Minibinder variants against a Dyadobacter dehydratase

The target was 3-hydroxyacyl-ACP dehydratase from Dyadobacter, an enzyme of fatty acid synthesis. Its site comprised an exposed strand edge with neighbouring helices and loops.

Target sequence: MIVSSKNFKYIVKIMPQELYQIKNIVLVDGQLVSEVWVNAGHSVFEGHFPGSPVTPGVMQLQMVRDILSAYLAKPLRLKSLRTCKFLEVMNPASSPAMTITIRYKEEHEIEVTASGKGNDAIFFKMQATYA

Starting minibinder, 71 residues: MRRRRFRLRAPGAIIDLEVLFNDKTGAYFLLDLSYTPLPGSDDDGDDDDIELFHRTVTRFMNYVRDLIRNQ

The predicted pose of the binder on its target:
């Protein structure tokens, strides 16, 4: 919860606290790496799905946009989603943490390749363009 | 669990999704998702396109779940 960095940008940009929380964003080997915690107690899991929590795939997409928007300090709009494949169920009751990695190329639009993973699982891989 | 594929028409875009769907419980796992803007209507849209995208998919999957459970 507490402020960890002199870099106030990261603190201000960690916004989604209802379903998930972006814990950090760091640049490692040319990629953005972010730890995200999913709130297994969120009411969405009562209906998605009773007895078997499944983090909604579209929320995993939102995590990518939110991380990149916070890092670049500008709003982003999904222009197109070329592919997004969900490879494993992300069950926050078993393990609430997900590591999201993002590579991007900023020209006129921002081309993004991202993935989210846990211990030995890859939860999703995606390719998108933001404006 | 069965694979089911859907194509949705949203404002300014086409959404394609593939799910593994449990016909007995209505639970589903999203396998594949794409969002393709339609010509001539894209750059008009502004704020909250991703939020609209999320709501559209969520509402649709709830509808499919209810439809199947009434079978």
């Amino acid at each position: 919860m507490i402020v960890s960095s002199k870099n106030f940008k990261y603190i201000v940009k960690i916004m989604p606290q209802e379903l998930y929380q972006i814990k950090n964003i760091v640049l490692v080997d040319g990629q953005l790496v972010s730890e995200v915690w999913v709130n297994a107690g969120h009411s969405v899991f009562e209906g998605h799905f009773p007895g078997s929590p499944v983090t909604p795939g579209v929320m995993q997409l939102q995590m990518v946009r939110d991380i990149l928007s916070a890092y670049l300090a500008k709003p982003l709009r999904l222009k197109s989603l070329r592919t997004c494949k969900f490879l494993e169920v992300m069950n926050p009751a078993s393990s609430p943490a997900m590591t999201i990695t993002i590579r991007y190329k900023e020209e006129h639009e921002i081309e993004v390749t991202a993935s989210g993973k846990g211990n030995d699982a890859i939860f999703f891989k995606m390719q998108a363009t933001y404006a | 669990m069965r694979r089911r594929r859907f194509r949705l028409r949203a404002p300014g875009a086409i959404i394609d999704l593939e799910v593994l769907f449990n016909d007995k419980t209505g639970a589903y796992f999203l396998l594949d998702l794409s969002y393709t803007p339609l010509p001539g209507s894209d750059d008009d849209g502004d704020d909250d396109d991703i939020e609209l995208f999320h709501r559209t998919v969520t509402r649709f999957m709830n509808y499919v779940r209810d439809l199947i459970r009434n079978q």

The binder's third strand paired with the target strand around Leu81 to Phe86, and its helix lay alongside. All structures and outcomes here were computed, so the rankings reflect predicted interfaces and no measured affinity.

Variant 1 swapped Ile50 to Asp and Phe53 to Tyr in the binder's helix, where Ile50 had touched target Arg65 and Phe53 had rested against target Leu78 and Leu81. By the model, it was far less likely to bind. No reliable pose emerged; added polarity probably suited this largely nonpolar contact poorly.

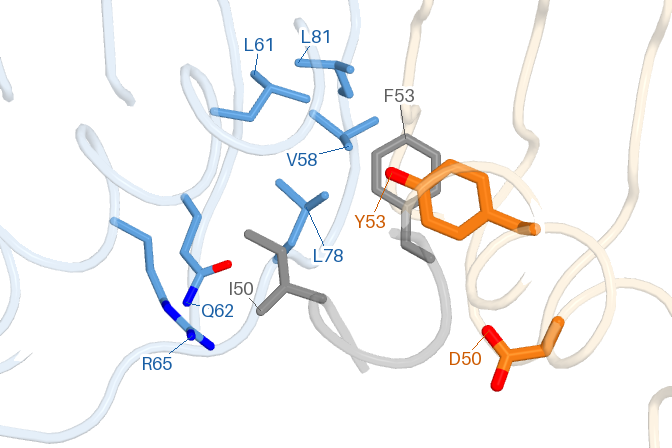
Ile50 to Asp and Phe53 to Tyr overlaid on the earlier pose, with old side chains gray, new ones orange, and target residues including Arg65, Leu78 and Leu81 blue. The close-ups each come from a single predicted structure, whose polar contacts are dashed; some don't hold up in repeat predictions, and the text doesn't count them.

Variant 2 changed Leu33 to Ser in the binder's third strand. The leucine had touched target Leu81 and shared a backbone hydrogen bond with target Cys84. Predicted binding was weaker, and the binder's placement became uncertain. Serine can make the same backbone bond, so the missing hydrophobic side chain was the likely cost.

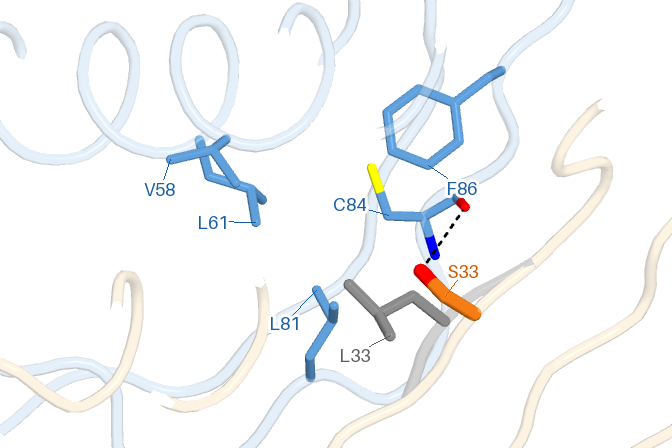
Leu33 to Ser beside target Leu81, Cys84 and Phe86.

Variant 3 swapped only binder Ile50, which lay against target Arg65, to Asn. It was far less likely to bind, and the model could not place it reliably. Since asparagine is uncharged, losing hydrophobic contact here seemed enough to do harm.

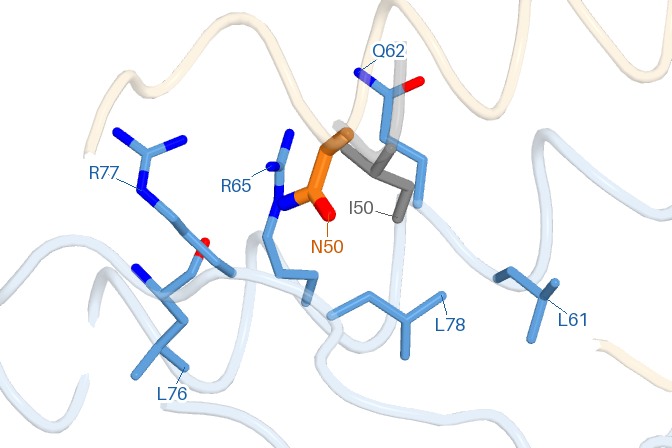
Ile50 to Asn overlaid on the earlier pose, near target Leu61, Gln62 and Arg65.

Variant 4 combined Leu30 to Ile, Leu33 to His and Asp42 to Asn. The binder's two strand leucines had touched target Phe86 and Leu81 respectively, while its loop aspartate had no steady partner. The model rated binding far less likely and gave no dependable pose. A polar histidine at position 33 was a plausible cause, though not isolated.

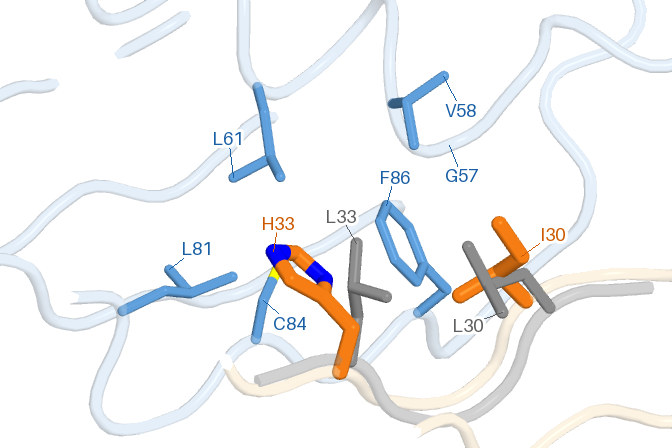
Leu30 to Ile and Leu33 to His overlaid on the earlier pose, near target Leu81 and Phe86.

Variant 5 carried Phe29 to Leu, Asp47 to Thr and His54 to Phe. Binder Phe29 had contacted target Phe86, Glu88 and Val89, binder His54 had touched and hydrogen-bonded to target Val58 and Gln62, and the loop aspartate had no lasting contact. Predicted binding was about the same, and the swaps were not kept. Leu29 met target Val54 and Val89, Phe54 kept both neighbours without the hydrogen bonds, and binder Asp43 gained a backbone hydrogen bond to target Arg77. Gains may have offset losses.

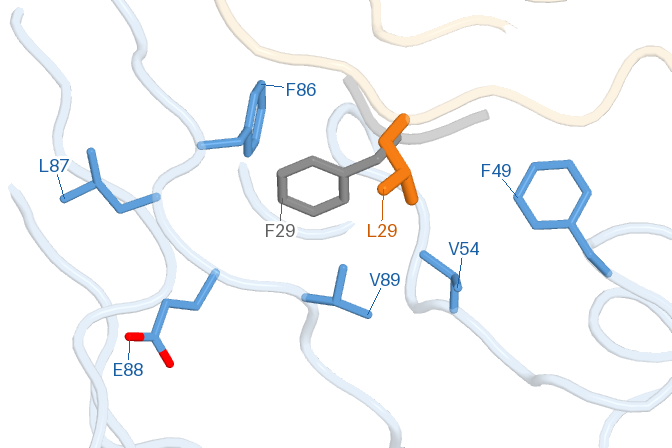
Phe29 to Leu among target Val54, Phe86 and Val89.

Variant 6 swapped Tyr35 to Asn, Asp46 to Gln and Ile50 to Asp. The binder's strand tyrosine had lain along target Lys79, Ser80 and Leu81, and its isoleucine against target Arg65; the loop aspartate had no steady partner. Binding was predicted to be much weaker, with no trustworthy pose. A polar residue at position 50 might alone have explained this, leaving the tyrosine's role unresolved.

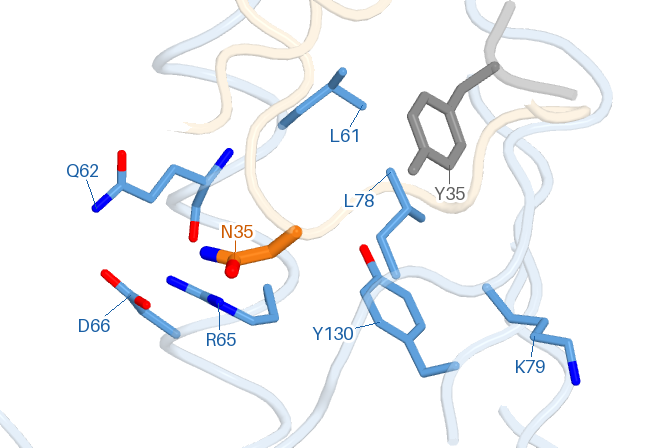
Tyr35 to Asn overlaid on the earlier pose, with target Arg65, Leu78 and Lys79.

Variant 7 changed Ala27 to Leu, Phe29 to Ile and the binder's own Arg65 to Met. The alanine had touched target Phe49, the arginine had grazed target Gly47 and Phe49, and the phenylalanine had met target Phe86, Glu88 and Val89. The model found binding far less likely and settled on no pose. Crowding of the strand was possible, but the contacts identified no cause.

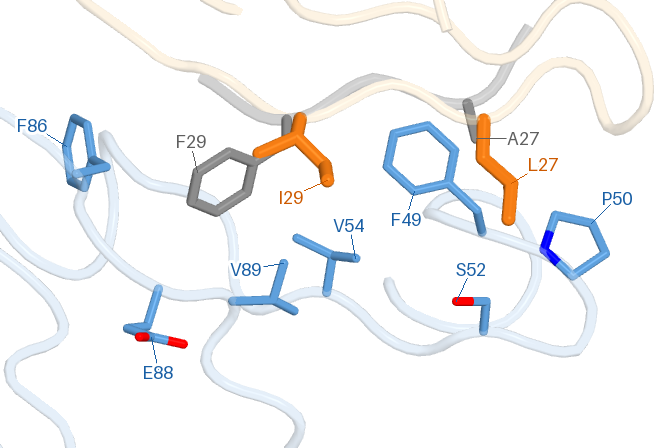
Ala27 to Leu and Phe29 to Ile overlaid on the earlier pose, near target Phe49, Phe86 and Val89.

Variant 8 swapped binder Leu30, a strand residue against target Phe86, to Met. Predicted binding was essentially unchanged, so the start remained the best design so far. Methionine kept that contact, and binder Asp49 gained a salt bridge to target Arg77. Another flexible hydrophobic side chain apparently served equally well.

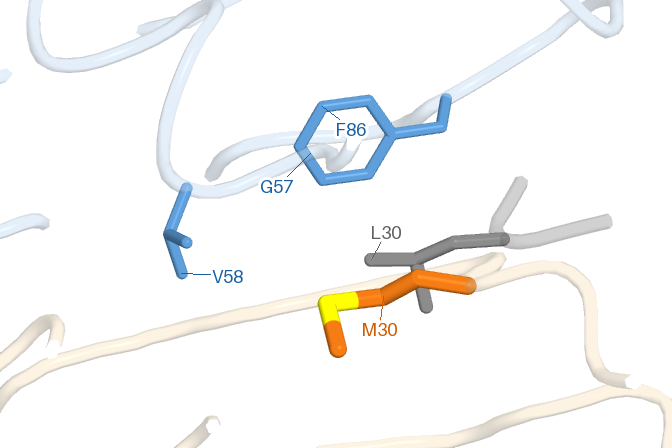
Leu30 to Met beside target Val58 and Phe86.

Variant 9 combined Leu31 to Pro, Leu33 to Ala and Asp48 to Asn. The binder's leucines had formed backbone hydrogen bonds with target Phe86 and Cys84 respectively, and its loop aspartate had brushed target Arg77. This design was far less likely to bind, by the model, and lacked a convincing pose. Proline has no backbone NH and probably disturbed strand pairing, while alanine offered little to target Leu81.

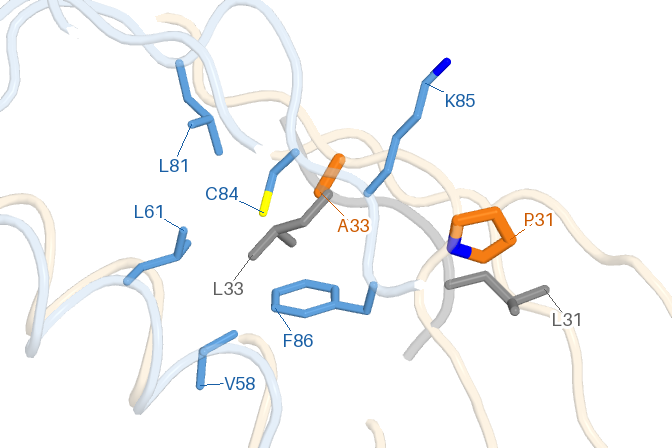
Leu31 to Pro and Leu33 to Ala opposite target Leu81, Cys84 and Phe86.

Variant 10 carried Leu31 to Glu, Asp47 to Glu and Asp49 to Pro. Binder Leu31 had paired through its backbone with target Phe86, and neither aspartate had a steady contact. The variant was predicted to bind much more tightly and became the best design so far. Glu31 kept the pairing, Glu47 made a backbone hydrogen bond to target Arg77, and Pro49 rested on target Arg77 and Leu78. Binder Asp48 also gained a salt bridge to target Arg65. Proline suits the start of a helix and may have steadied the adjoining loop, although no swap was isolated.

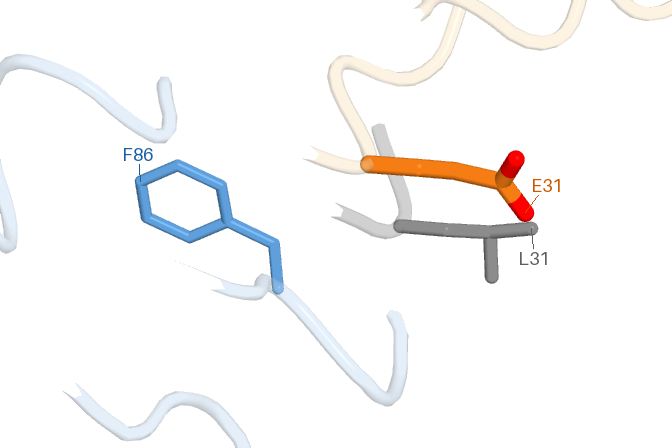
Leu31 to Glu beside target Phe86.

Variant 11 changed Val19 to Ile, Pro49 to Asp and Arg55 to Gln in that design. The binder's proline had touched target Arg77 and Leu78, its helix arginine had skimmed target Phe8, and its second-strand valine had no steady partner. Predicted binding fell sharply. Asp49 hardly reached target Arg77, and the binder lost the Glu47 hydrogen bond, along with contacts from Ile50 to target Gln62 and Phe53 to target Val58. This supported a role for the proline without proving it.

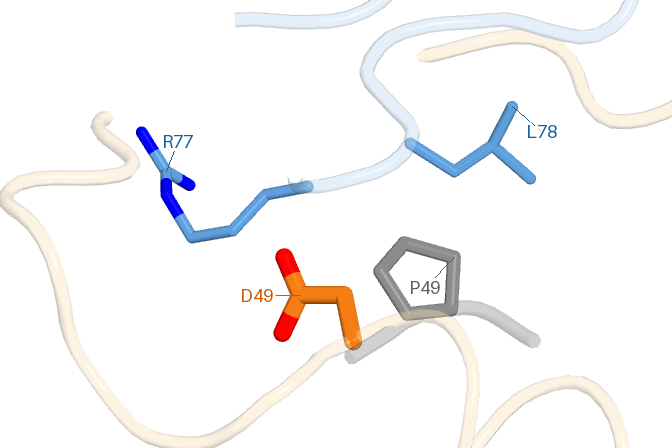
Pro49 to Asp beside target Arg77 and Leu78.

Variant 12 swapped only binder Phe29 to Arg, replacing the ring that touched target Phe86, Glu88 and Val89. The model predicted tighter binding, and the swap was carried forward. Arg29 still touched target Val89 and hydrogen-bonded to the backbone of target Leu87. The pose shifted: binder Ala27 and Tyr28 left target Phe49, Tyr28 settled on target Pro53 and Val54, and binder Asp32 gained a hydrogen bond to target Thr83, while binder Phe53 lost target Val58. Arginine's nonpolar stem and polar tip probably suited this loop, though the shift may also have helped.

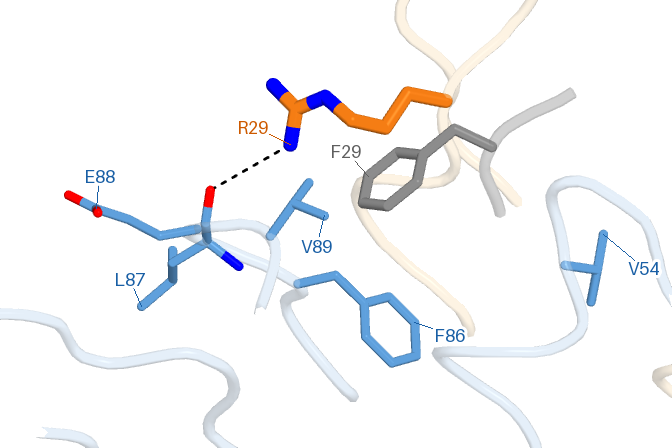
Phe29 to Arg near target Leu87, Glu88 and Val89.

Variant 13 swapped Leu30 to Tyr, Leu33 to Phe and Ser34 to Leu along the binder's pairing strand. The leucines had contacted target Phe86 and Leu81, and the serine had lightly met target Leu81 and Arg82. Binding became far less likely in the model, with no clear placement. All three side chains grew, so overpacking was a reasonable guess.

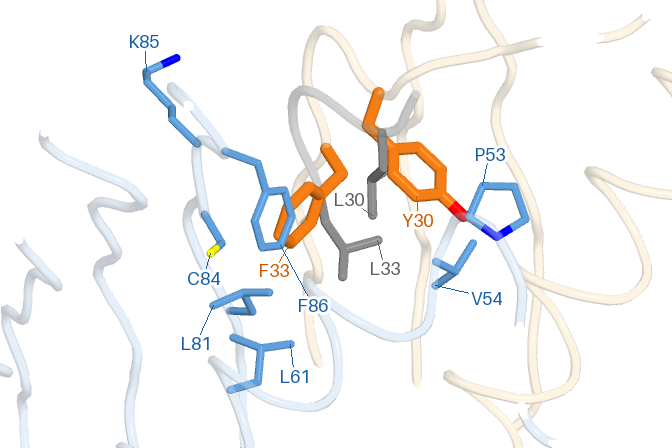
Leu30 to Tyr and Leu33 to Phe overlaid on the earlier pose, near target Leu81 and Phe86.

Variant 14 changed Leu17 to Ile and Glu31 to Leu. Binder Leu17, in the second strand, had no steady contact, and Glu31 had shared a backbone hydrogen bond with target Phe86. The pair was predicted to bind more tightly, giving a new best design so far. Ile17 made no lasting contact and the restored Leu31 kept the same bond, so the contacts did not explain the gain. Both replacements favor strands and may have stabilized the binder's sheet.

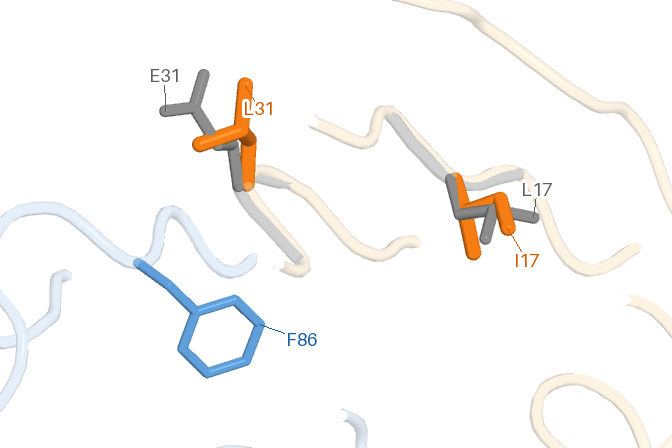
Leu17 to Ile and Glu31 to Leu, with target Phe86.

Variant 15 swapped binder Tyr28, whose ring lay against target Pro53 and Val54, to Glu. Much weaker binding was predicted. Glu28 only grazed target Gly51 and Ser52. Binder Tyr35 lost target Ser80 and binder His54 lost target Thr55, although binder Phe53 regained target Val58. A carboxylate was probably a poor substitute for a ring on this nonpolar patch.

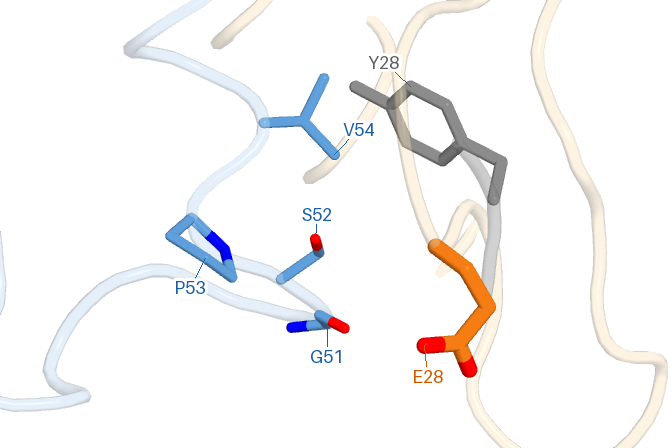
Tyr28 to Glu near target Ser52, Pro53 and Val54.

Variant 16 combined Asp32 to His and His54 to Asn. Binder Asp32 had made a salt bridge with target Lys85 and a hydrogen bond to Thr83; binder His54 had touched target Ile11, Thr55 and Val58, hydrogen-bonding to the threonine. By the model, the variant was far less likely to bind. His32 kept both neighbours but lost the salt bridge, while Asn54 retained target Val58 and bonded to the backbone of target Pro53. Binder Ile50 gained target Leu78, and binder Thr58 lost its hydrogen bond to target Ser52. The missing charge, the missing ring or both could have been responsible.

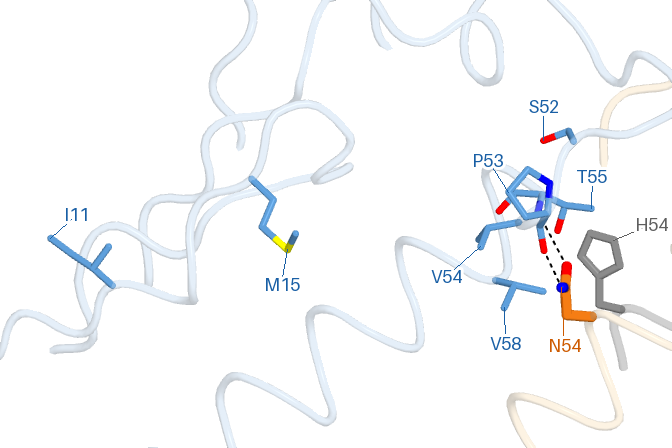
His54 to Asn among target Ile11, Pro53, Thr55 and Val58.

The best design overall was variant 14, predicted to bind much more tightly than the start, with a confidently modelled interface. It differed from the start by Leu17 to Ile, Phe29 to Arg, Asp47 to Glu and Asp49 to Pro.

Final sequence: MRRRRFRLRAPGAIIDIEVLFNDKTGAYRLLDLSYTPLPGSDDDGDEDPIELFHRTVTRFMNYVRDLIRNQ

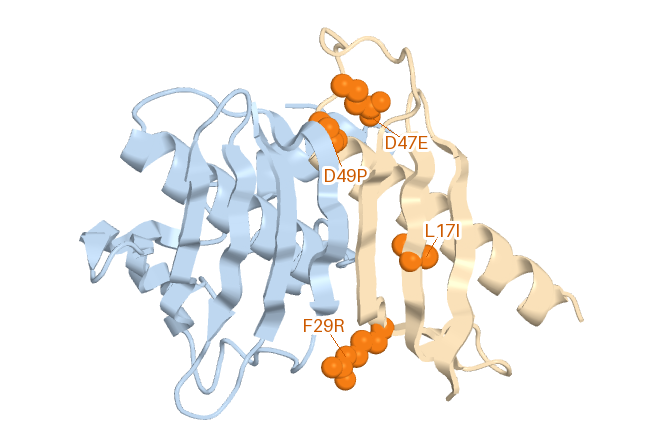
The final complex, with the target pale blue, the binder pale orange and side chains that differ from the start as orange spheres.

The predictions favored a binder strand whose backbone, at positions 31, 33 and 35, paired with target Phe86, Cys84 and Leu81. Along it they favored an aromatic ring at 28, arginine at 29, leucine or methionine at 30, and leucine at 33. In the binder's helix, the clearest preference was for a hydrophobic residue at 50. Support for binder Asp32 opposite target Lys85, and for binder Tyr35, Glu47, Pro49, Phe53 and a ring at 54, came only from contacts and combined swaps. The model disfavored small polar residues at binder positions 33 and 50, glutamate at 28 and, less certainly, proline or extra bulk in the middle of the pairing strand.